The site considered here, on a bacterial nucleotidyltransferase domain-containing protein, mixes greasy helical side chains with acids, bases and exposed backbone. A nanobody has to cover the nonpolar surface without leaving the nearby polar groups stripped of water and unpaired. Every structure and binding outcome below comes from modelling the complex, not from measurement.

Target sequence: MSAVSTTQLASRPAEVVREVARLAKEIFGQDVEVLWFGSWPRERARPHSDLDVAISAGRPIPPDKMGLLRDAVGEVPTLYEVDLVDLHAVGDRLKTEILRHGVRL

Starting nanobody: QVQLVESGGGLVQVGGSLRLSCVVSGSLSKIKIMGWYRQAPGKRREMVADIISNGYTDYAGSVKGRFTISRDNAKKTSYLQMNNVKPEDTGVYYCRLYSGTAYWGQGTQVTVSS

This is the structural model for those sequences.
């Protein structure tokens, strides 16, 4: 049981990012958009690649408000590192990449 | 049961002021965000203002400089001071809070007349 229990502490990537999206909409409201981007949606991920999630509120989110989401995400039981970005606070090149290849959650 | 009750809505003239209140009742863990949303007829509900437990605020661009949100943690109450109101501020205003789960009030109507 201990080996199976240790393995079962890891969450599936899609389940983790869907929970992150739920938290974002609970914290920021249902009118935000959440996008999964990076290597996982492009099927280029290694087994422990970070989970990249972007939040779009239509404007930059104040850092202290974004901090509430980071704290809530830190409580999600997963071994994946979740990288959160504000879509409206990143440079134009990354924003274009996220909008082109991201998966809406 | 957690309940959010808005008050202070009504008719207000363009350029006027109105103060909305939201009282939270019931047993609740720490309230991390208190806020106000609004919905005009035929439009999506939109964020107006949020205030975080540490006092920082976030405003929609359309209301920044005209509206002020505040909270009284002891009374579990948030306030939205609406100054220099415009016709586009007309709508139903909903109190909202986040404490690990989001809760919503029933809404209060604000109508801006010329």
């Amino acid at each position: 049981m201990s080996a199976v229990s240790t393995t079962q502490l890891a969450s599936r990537p899609a389940e983790v990012v869907r929970e992150v999206a739920r938290l974002a909409k609970e914290i920021f409201g249902q009118d935000v958009e959440v996008l999964w981007f990076g290597s996982w949606p492009r099927e280029r991920a290694r087994p422990h690649s970070d989970l990249d999630v972007a939040i779009s509120a239509g404007r930059p989110i104040p850092p202290d408000k974004m901090g509430l989401l980071r704290d809530a995400v830190g409580e999600v039981p997963t071994l994946y590192e979740v990288d959160l970005v504000d879509l409206h606070a990143v440079g134009d090149r990354l924003k274009t990449e996220i909008l082109r290849h991201g998966v809406r959650l | 049961q957690v309940q959010l009750v808005e008050s202070g809505g009504g008719l207000v003239q363009v350029g006027g002021s109105l103060r909305l209140s939201c009282v939270v009742s019931g047993s609740l863990s720490k309230i991390k965000i208190m806020g106000w949303y609004r919905q005009a007829p035929g439009k999506r509900r939109e964020m107006v203002a949020d205030i975080i437990s540490n006092g920082y605020t976030d405003y929609a661009g359309s209301v920044k400089g005209r509206f002020t949100i505040s909270r009284d943690n002891a009374k579990k109450t948030s306030y939205l001071q609406m100054n220099n109101v415009k016709p586009e501020d007309t709508g139903v205003y909903y109190c909202r809070l986040y404490s690990g789960t989001a809760y919503w009030g029933q809404g209060t109507q604000v109508t801006v007349s010329s």

Numbering runs sequentially along each chain, not by an antibody scheme. Substitutions are always in the binder and are made on the current lead, initially the starting design.

Round 1 changes isoleucine 33 to serine in CDR1 and arginine 96 to lysine in CDR3. Ile33 rests against target Ile27 and Leu68, and Arg96 hydrogen-bonds to the backbone of target Glu26 and Ile27. The predicted outcome is a steep decline in binding, with no reliable pose. Serine offers little nonpolar surface and lysine fewer hydrogen-bond donors, so either could be responsible.

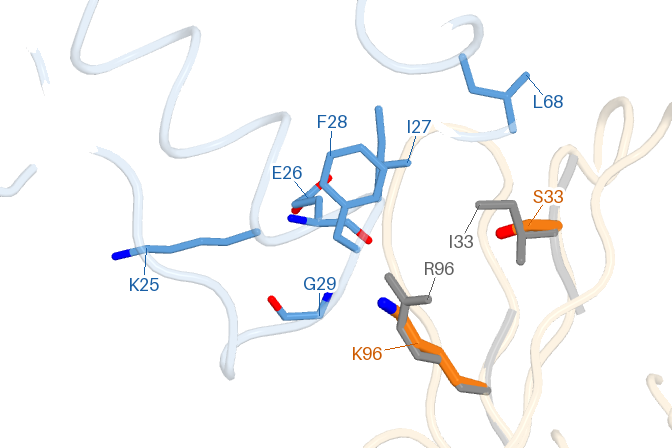
Isoleucine 33 to serine and arginine 96 to lysine, laid onto the earlier pose near target Glu26, Ile27 and Leu68, with old side chains gray, new ones orange and target residues blue. The close-ups each come from a single predicted structure, whose polar contacts are dashed; the text counts only contacts that most of the models share.

Round 2 takes aspartate 50, a CDR2 residue salt-bridged to target Lys65, to methionine, and the backbone-binding arginine 96 to isoleucine. The pair is predicted to destabilize the complex severely. No convincing pose emerges, plausibly because neither hydrocarbon-rich side chain can replace the polar bonds removed.

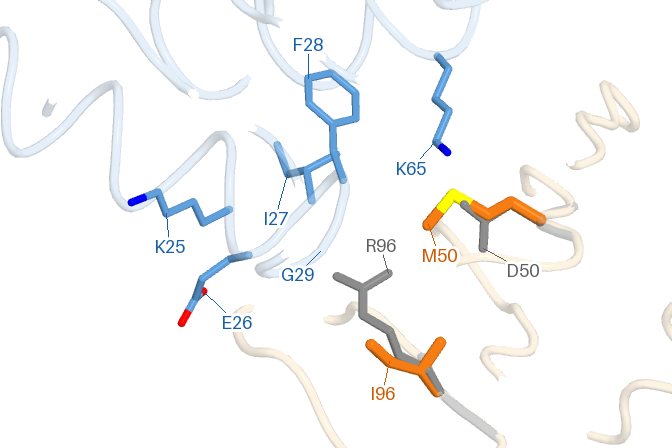
Aspartate 50 to methionine and arginine 96 to isoleucine, overlaid on the earlier pose near target Glu26, Ile27 and Lys65.

Round 3 changes threonine 57 to tyrosine in CDR2 and alanine 102 to lysine in CDR3. The old residues only graze target Pro62 and Glu26, respectively. The computed effect on binding is strongly negative, and the pose becomes uncertain. Such light contacts do not explain the loss.

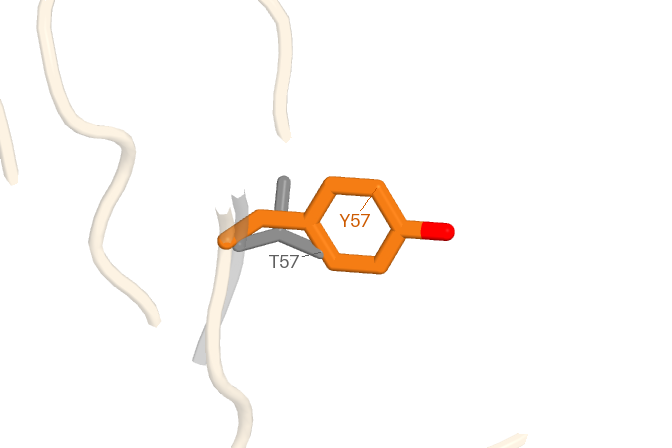
Threonine 57 to tyrosine on the earlier pose, with no target residue close enough to draw.

Round 4 changes serine 53 to aspartate and tyrosine 56 to phenylalanine, both in CDR2. Ser53 has no lasting contact, while Tyr56 brushes target Asp64. Compared with the current lead, the pair produces tighter predicted binding, and both are kept. Asp53 makes no steady contact either, but Phe56 lies against target Pro62 and Asp64, while binder Asp50 loses its packing on Lys65. Shedding the hydroxyl may let the ring settle closer, though its contribution is not isolated.

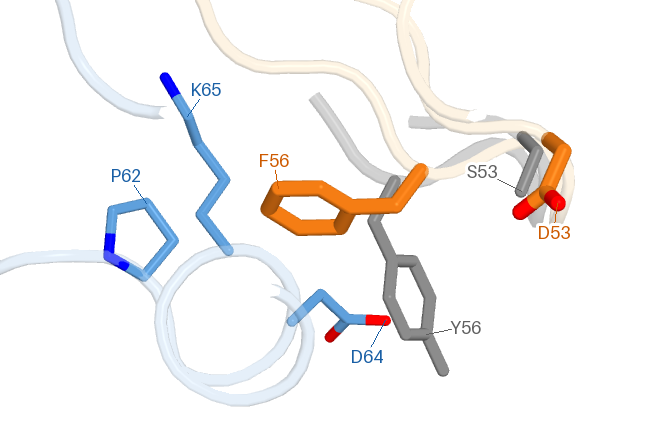
Serine 53 to aspartate and tyrosine 56 to phenylalanine, with target Pro62, Asp64 and Lys65.

Round 5 combines isoleucine 33 to threonine, aspartate 58 to glycine and alanine 102 to leucine. Ile33 touches target Leu68, Asp58 in CDR2 forms salt bridges with target Arg59 and Lys65, and the Ala102 backbone bonds to target Glu26. The modelled outcome is a sharp decline, without a dependable pose. Losing the acid is a plausible cause, but the other substitutions may contribute.

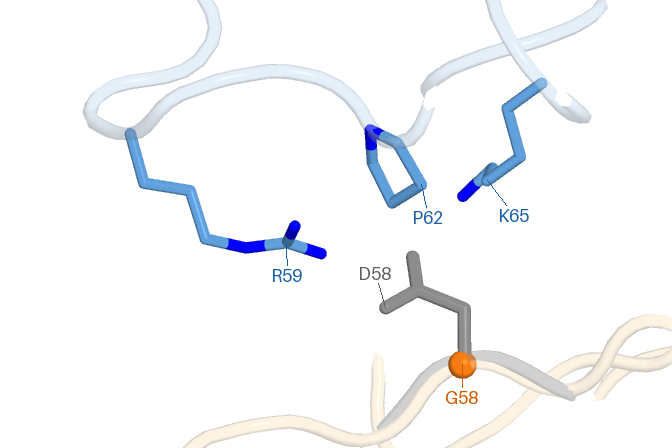
Aspartate 58 to glycine, overlaid on the earlier pose beside target Arg59, Pro62 and Lys65.

Round 6 changes lysine 32 to arginine in CDR1 and isoleucine 52 to leucine in CDR2. Lys32 has no steady partner, and Ile52 sits against target Asp64, Lys65 and Leu68. The pair is predicted to stabilize the complex and joins the lead. Leu52 keeps the same neighbours, Arg32 lies on target Leu68 and pairs with Asp71, and binder Ala102 now packs against target Glu26. Arginine's reach and broad charged end may account for the gain.

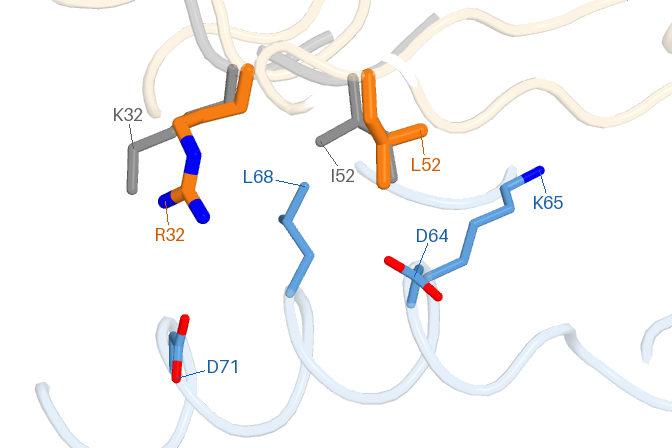
Lysine 32 to arginine and isoleucine 52 to leucine, with target Asp64, Lys65, Leu68 and Asp71.

Round 7 takes leucine 52, which covers target Asp64, Lys65 and Leu68, to methionine, and the salt-bridging aspartate 58 to lysine. The expected effect on binding is heavily negative, and no trustworthy pose results. A positive charge facing target Arg59 and Lys65 probably repels them, although methionine cannot be cleared.

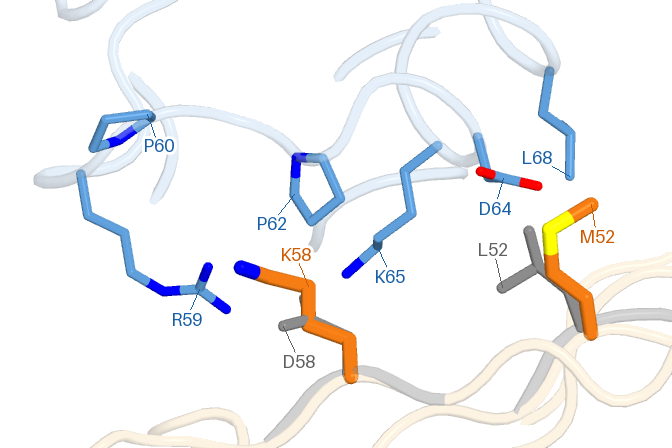
Leucine 52 to methionine and aspartate 58 to lysine, on the earlier pose near target Arg59, Asp64, Lys65 and Leu68.

Round 8 changes only tyrosine 98 to asparagine. This CDR3 ring leans on target Glu26 and Ile27. The substitution produces far looser predicted binding than the current lead, with no settled pose. A short amide presumably cannot cover the surface that the ring buries.

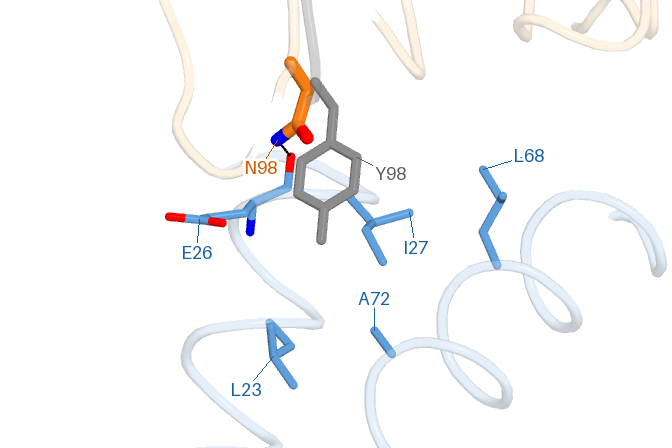
Tyrosine 98 to asparagine, with target Leu23, Glu26, Ile27, Leu68 and Ala72.

Round 9 takes the same tyrosine 98, resting on target Glu26 and Ile27, to phenylalanine. The predicted outcome is an improvement, and Phe98 is carried forward. The ring keeps those contacts and adds target Leu23 and Leu68. Together with the asparagine result, this suggests a hydrophobic patch that favors a ring without a polar tip.

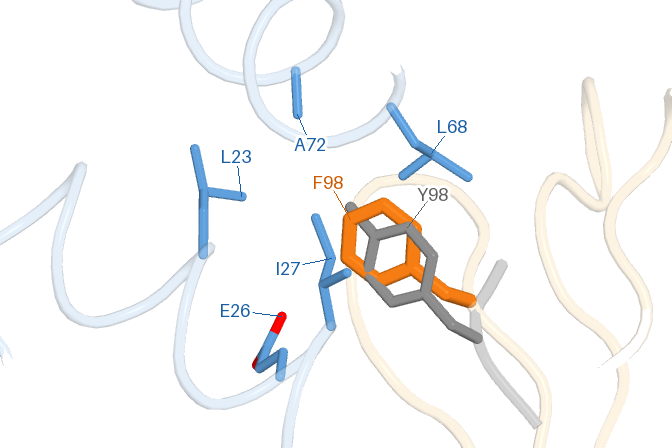
Tyrosine 98 to phenylalanine, with target Leu23, Glu26, Ile27, Leu68 and Ala72.

Round 10 changes arginine 32 to tyrosine and alanine 102 to lysine. Arg32 engages target Leu68 and Asp71, while Ala102 sits against target Glu26 and bonds to it through the backbone. The pair greatly destabilizes the modelled complex, leaving its pose in doubt. Tyrosine cannot form the salt bridge, and lysine may crowd Glu26.

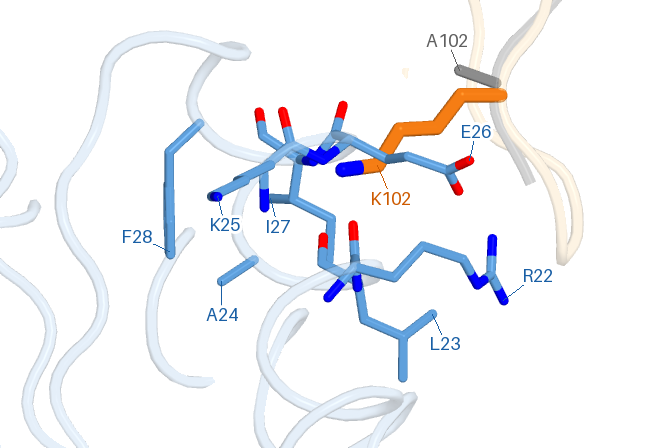
Alanine 102 to lysine, overlaid on the earlier pose near target Arg22, Glu26 and Ile27.

Round 11 changes glycine 100 to aspartate and threonine 101 to isoleucine in CDR3. Gly100 skims target Arg22, Leu23 and Glu26, and Thr101 hydrogen-bonds to Glu26. The predicted effect on binding is strongly negative. Asp100 lands near target Glu75, Ile101 loses the hydrogen bond, and binder Arg32 leaves target Leu68 and Asp71 for Glu75. Repulsion between the acids and the missing hydroxyl may both disturb the fit.

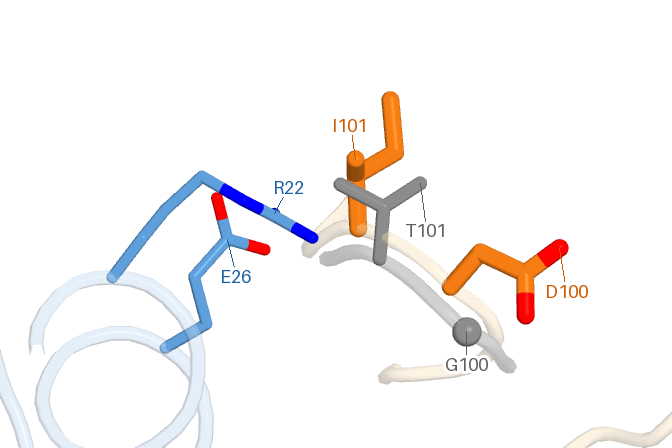
Glycine 100 to aspartate and threonine 101 to isoleucine, with target Arg22 and Glu26.

Round 12 alters CDR1: serine 29 to glycine, lysine 30 to arginine and isoleucine 33 to leucine. Only Ile33 has steady contacts, with target Ile27 and Leu68. The set produces tighter computed binding and becomes the current lead. Binder Gly29 and Arg30 find no regular partners, Leu33 touches only Leu68, and binder Leu52 loses its contact with Leu68. The contacts do not account for this gain.

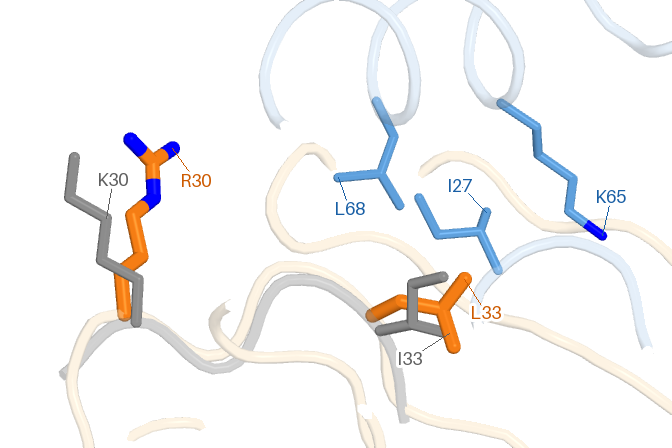
Lysine 30 to arginine and isoleucine 33 to leucine, with target Ile27, Lys65 and Leu68.

Round 13 changes threonine 101 to tyrosine and alanine 102 to arginine, where both old residues hydrogen-bond to target Glu26. The predicted outcome is a large decline. Tyr101 trades that bond for packing on target Arg22, while Arg102 keeps the backbone bond and also reaches target Gln30. The added bulk apparently fails to make up for the lost threonine bond.

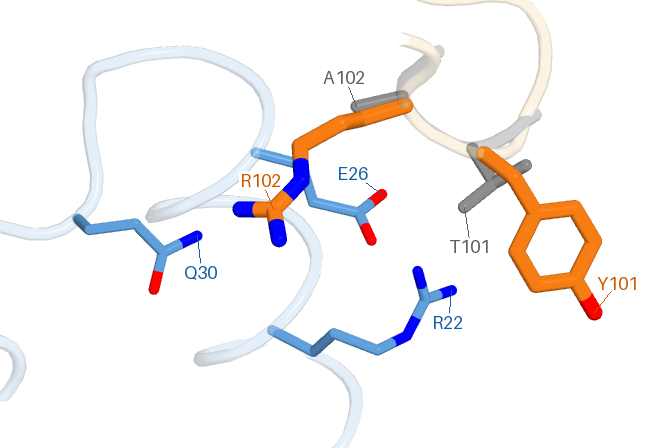
Threonine 101 to tyrosine and alanine 102 to arginine, with target Arg22, Glu26 and Gln30.

Round 14 combines aspartate 50 to glutamate, phenylalanine 56 to isoleucine and aspartate 58 to histidine. Both acids pair with target Lys65, Asp58 also pairs with Arg59, and Phe56 covers target Pro62, Asp64 and Lys65. The set is predicted to destabilize the complex badly, and no credible pose remains. A longer acid, a lost ring and a lost charge could each contribute.

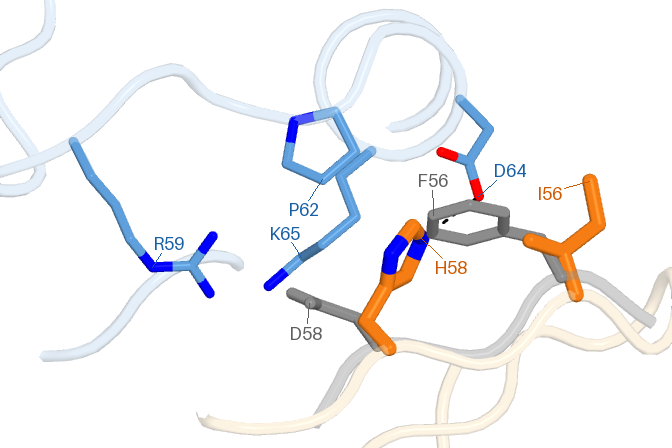
Phenylalanine 56 to isoleucine and aspartate 58 to histidine, with target Arg59, Pro62, Asp64 and Lys65.

Round 15 changes leucine 33, which touches target Leu68, to methionine. The computed effect on binding is about neutral, so leucine stays. Met33 reaches target Ile27 as well as Leu68, to no evident benefit. The position seems to accept nonpolar side chains of similar size.

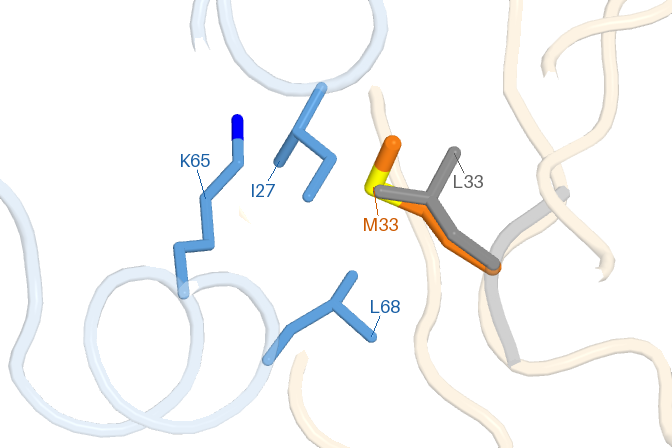
Leucine 33 to methionine, with target Ile27, Lys65 and Leu68.

Round 16 changes aspartate 50, which lies against target Lys65 and pairs with its charge, to serine. This produces much looser predicted binding than the current lead, without a reliable pose. As a lone substitution, it points to the salt bridge as an anchor that a small neutral group cannot replace.

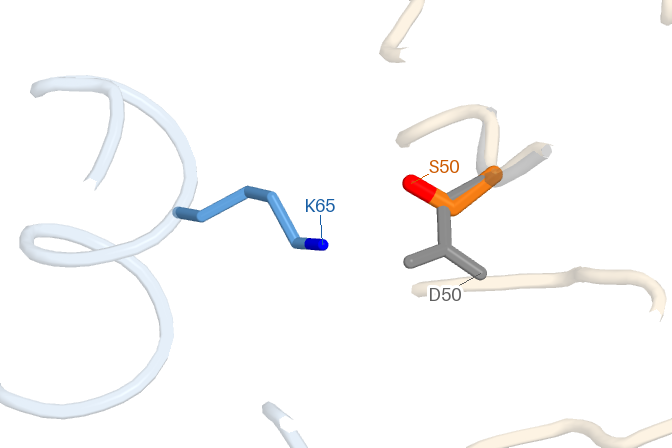
Aspartate 50 to serine, overlaid on the earlier pose beside target Lys65.

Round 17 takes aspartate 58, the partner of target Arg59 and Lys65, to methionine, and alanine 102, against target Glu26, to arginine. The modelled outcome is a steep decline, with the pose unresolved. Methionine would leave the bases without this counter-charge, but Arg102 may share the blame.

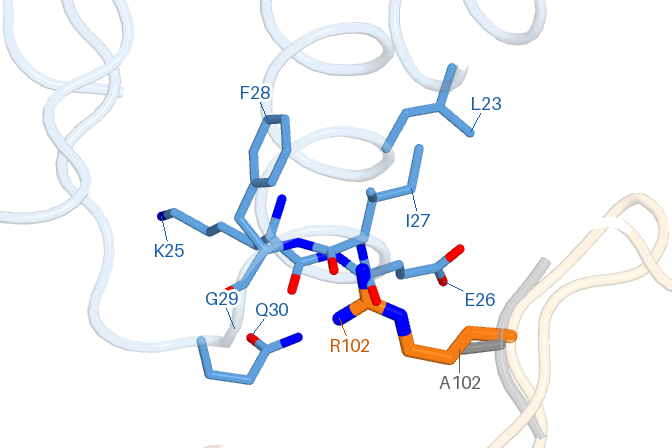
Alanine 102 to arginine, on the earlier pose near target Glu26, Ile27 and Gln30.

Round 18 changes arginine 32, which contacts target Leu68 and Asp71, to leucine, and alanine 102, beside target Glu26, to threonine. The pair is predicted to destabilize the complex, though less drastically. Leu32 still touches Leu68, Thr102 adds a hydrogen bond to the Glu26 backbone, and binder Leu52 slips off target Lys65. Losing the salt bridge to Asp71 probably outweighs the new bond.

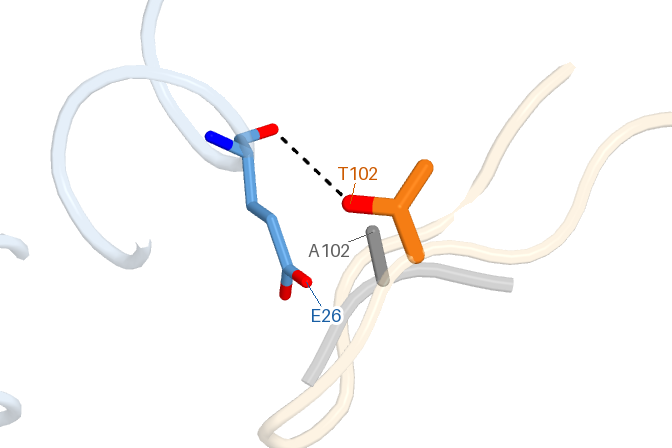
Alanine 102 to threonine, with target Glu26.

Round 19 changes phenylalanine 56, spread over target Pro62, Asp64 and Lys65, to proline. The expected effect on binding is negative. Pro56 reaches only Asp64, and binder Asn54 loses its hydrogen bond to that residue, although binder Asp58 gains contact with Pro62. Proline likely covers too little surface and may distort the loop.

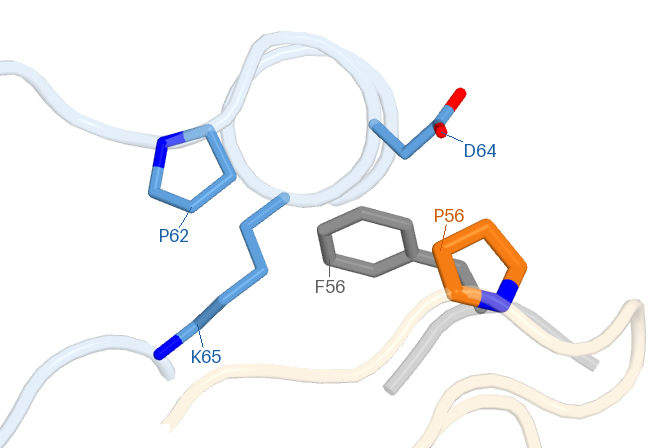
Phenylalanine 56 to proline, with target Pro62, Asp64 and Lys65.

The best design is the lead from round 12, which also carries the substitutions of rounds 4, 6 and 9. Its interface is confidently modelled, and it is predicted to bind far better than the start.

Final nanobody: QVQLVESGGGLVQVGGSLRLSCVVSGSLGRIRLMGWYRQAPGKRREMVADILDNGFTDYAGSVKGRFTISRDNAKKTSYLQMNNVKPEDTGVYYCRLFSGTAYWGQGTQVTVSS

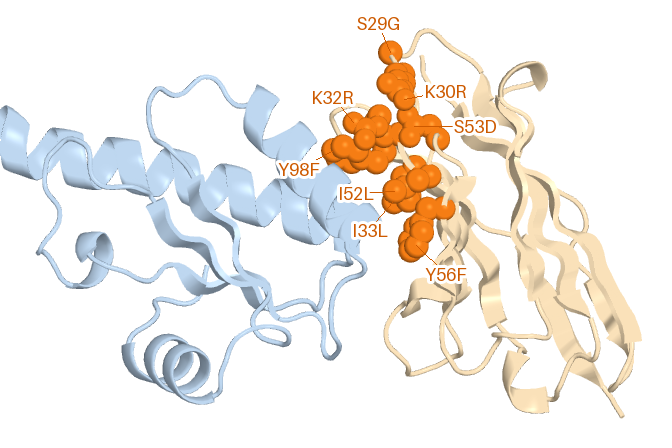
The whole final complex, with the target pale blue, the binder pale orange and side chains that differ from the start as orange spheres.

Against this target, the predictions favor nonpolar packing flanked by matched charges. Binder position 98 wants phenylalanine over target Leu23, Ile27, Leu68 and Ala72, and position 56 suits the same ring over target Pro62. Medium-sized nonpolar side chains fit at 33 and 52. Aspartates at 50 and 58 answer target Lys65 and Arg59, and arginine at 32 answers Asp71. Around target Glu26 to Phe28, the favored design keeps hydrogen bonds from binder Arg96, Thr101, framework Tyr37 and the Ala102 backbone.

The clearest things to avoid, each tested alone, are serine at 50, asparagine at 98 and proline at 56. The predictions also disfavor replacing binder Arg32, Asp58, Arg96 or Thr101, small polar residues at 33, an acid at 100 and bulk at 102, though that evidence comes only from combined substitutions.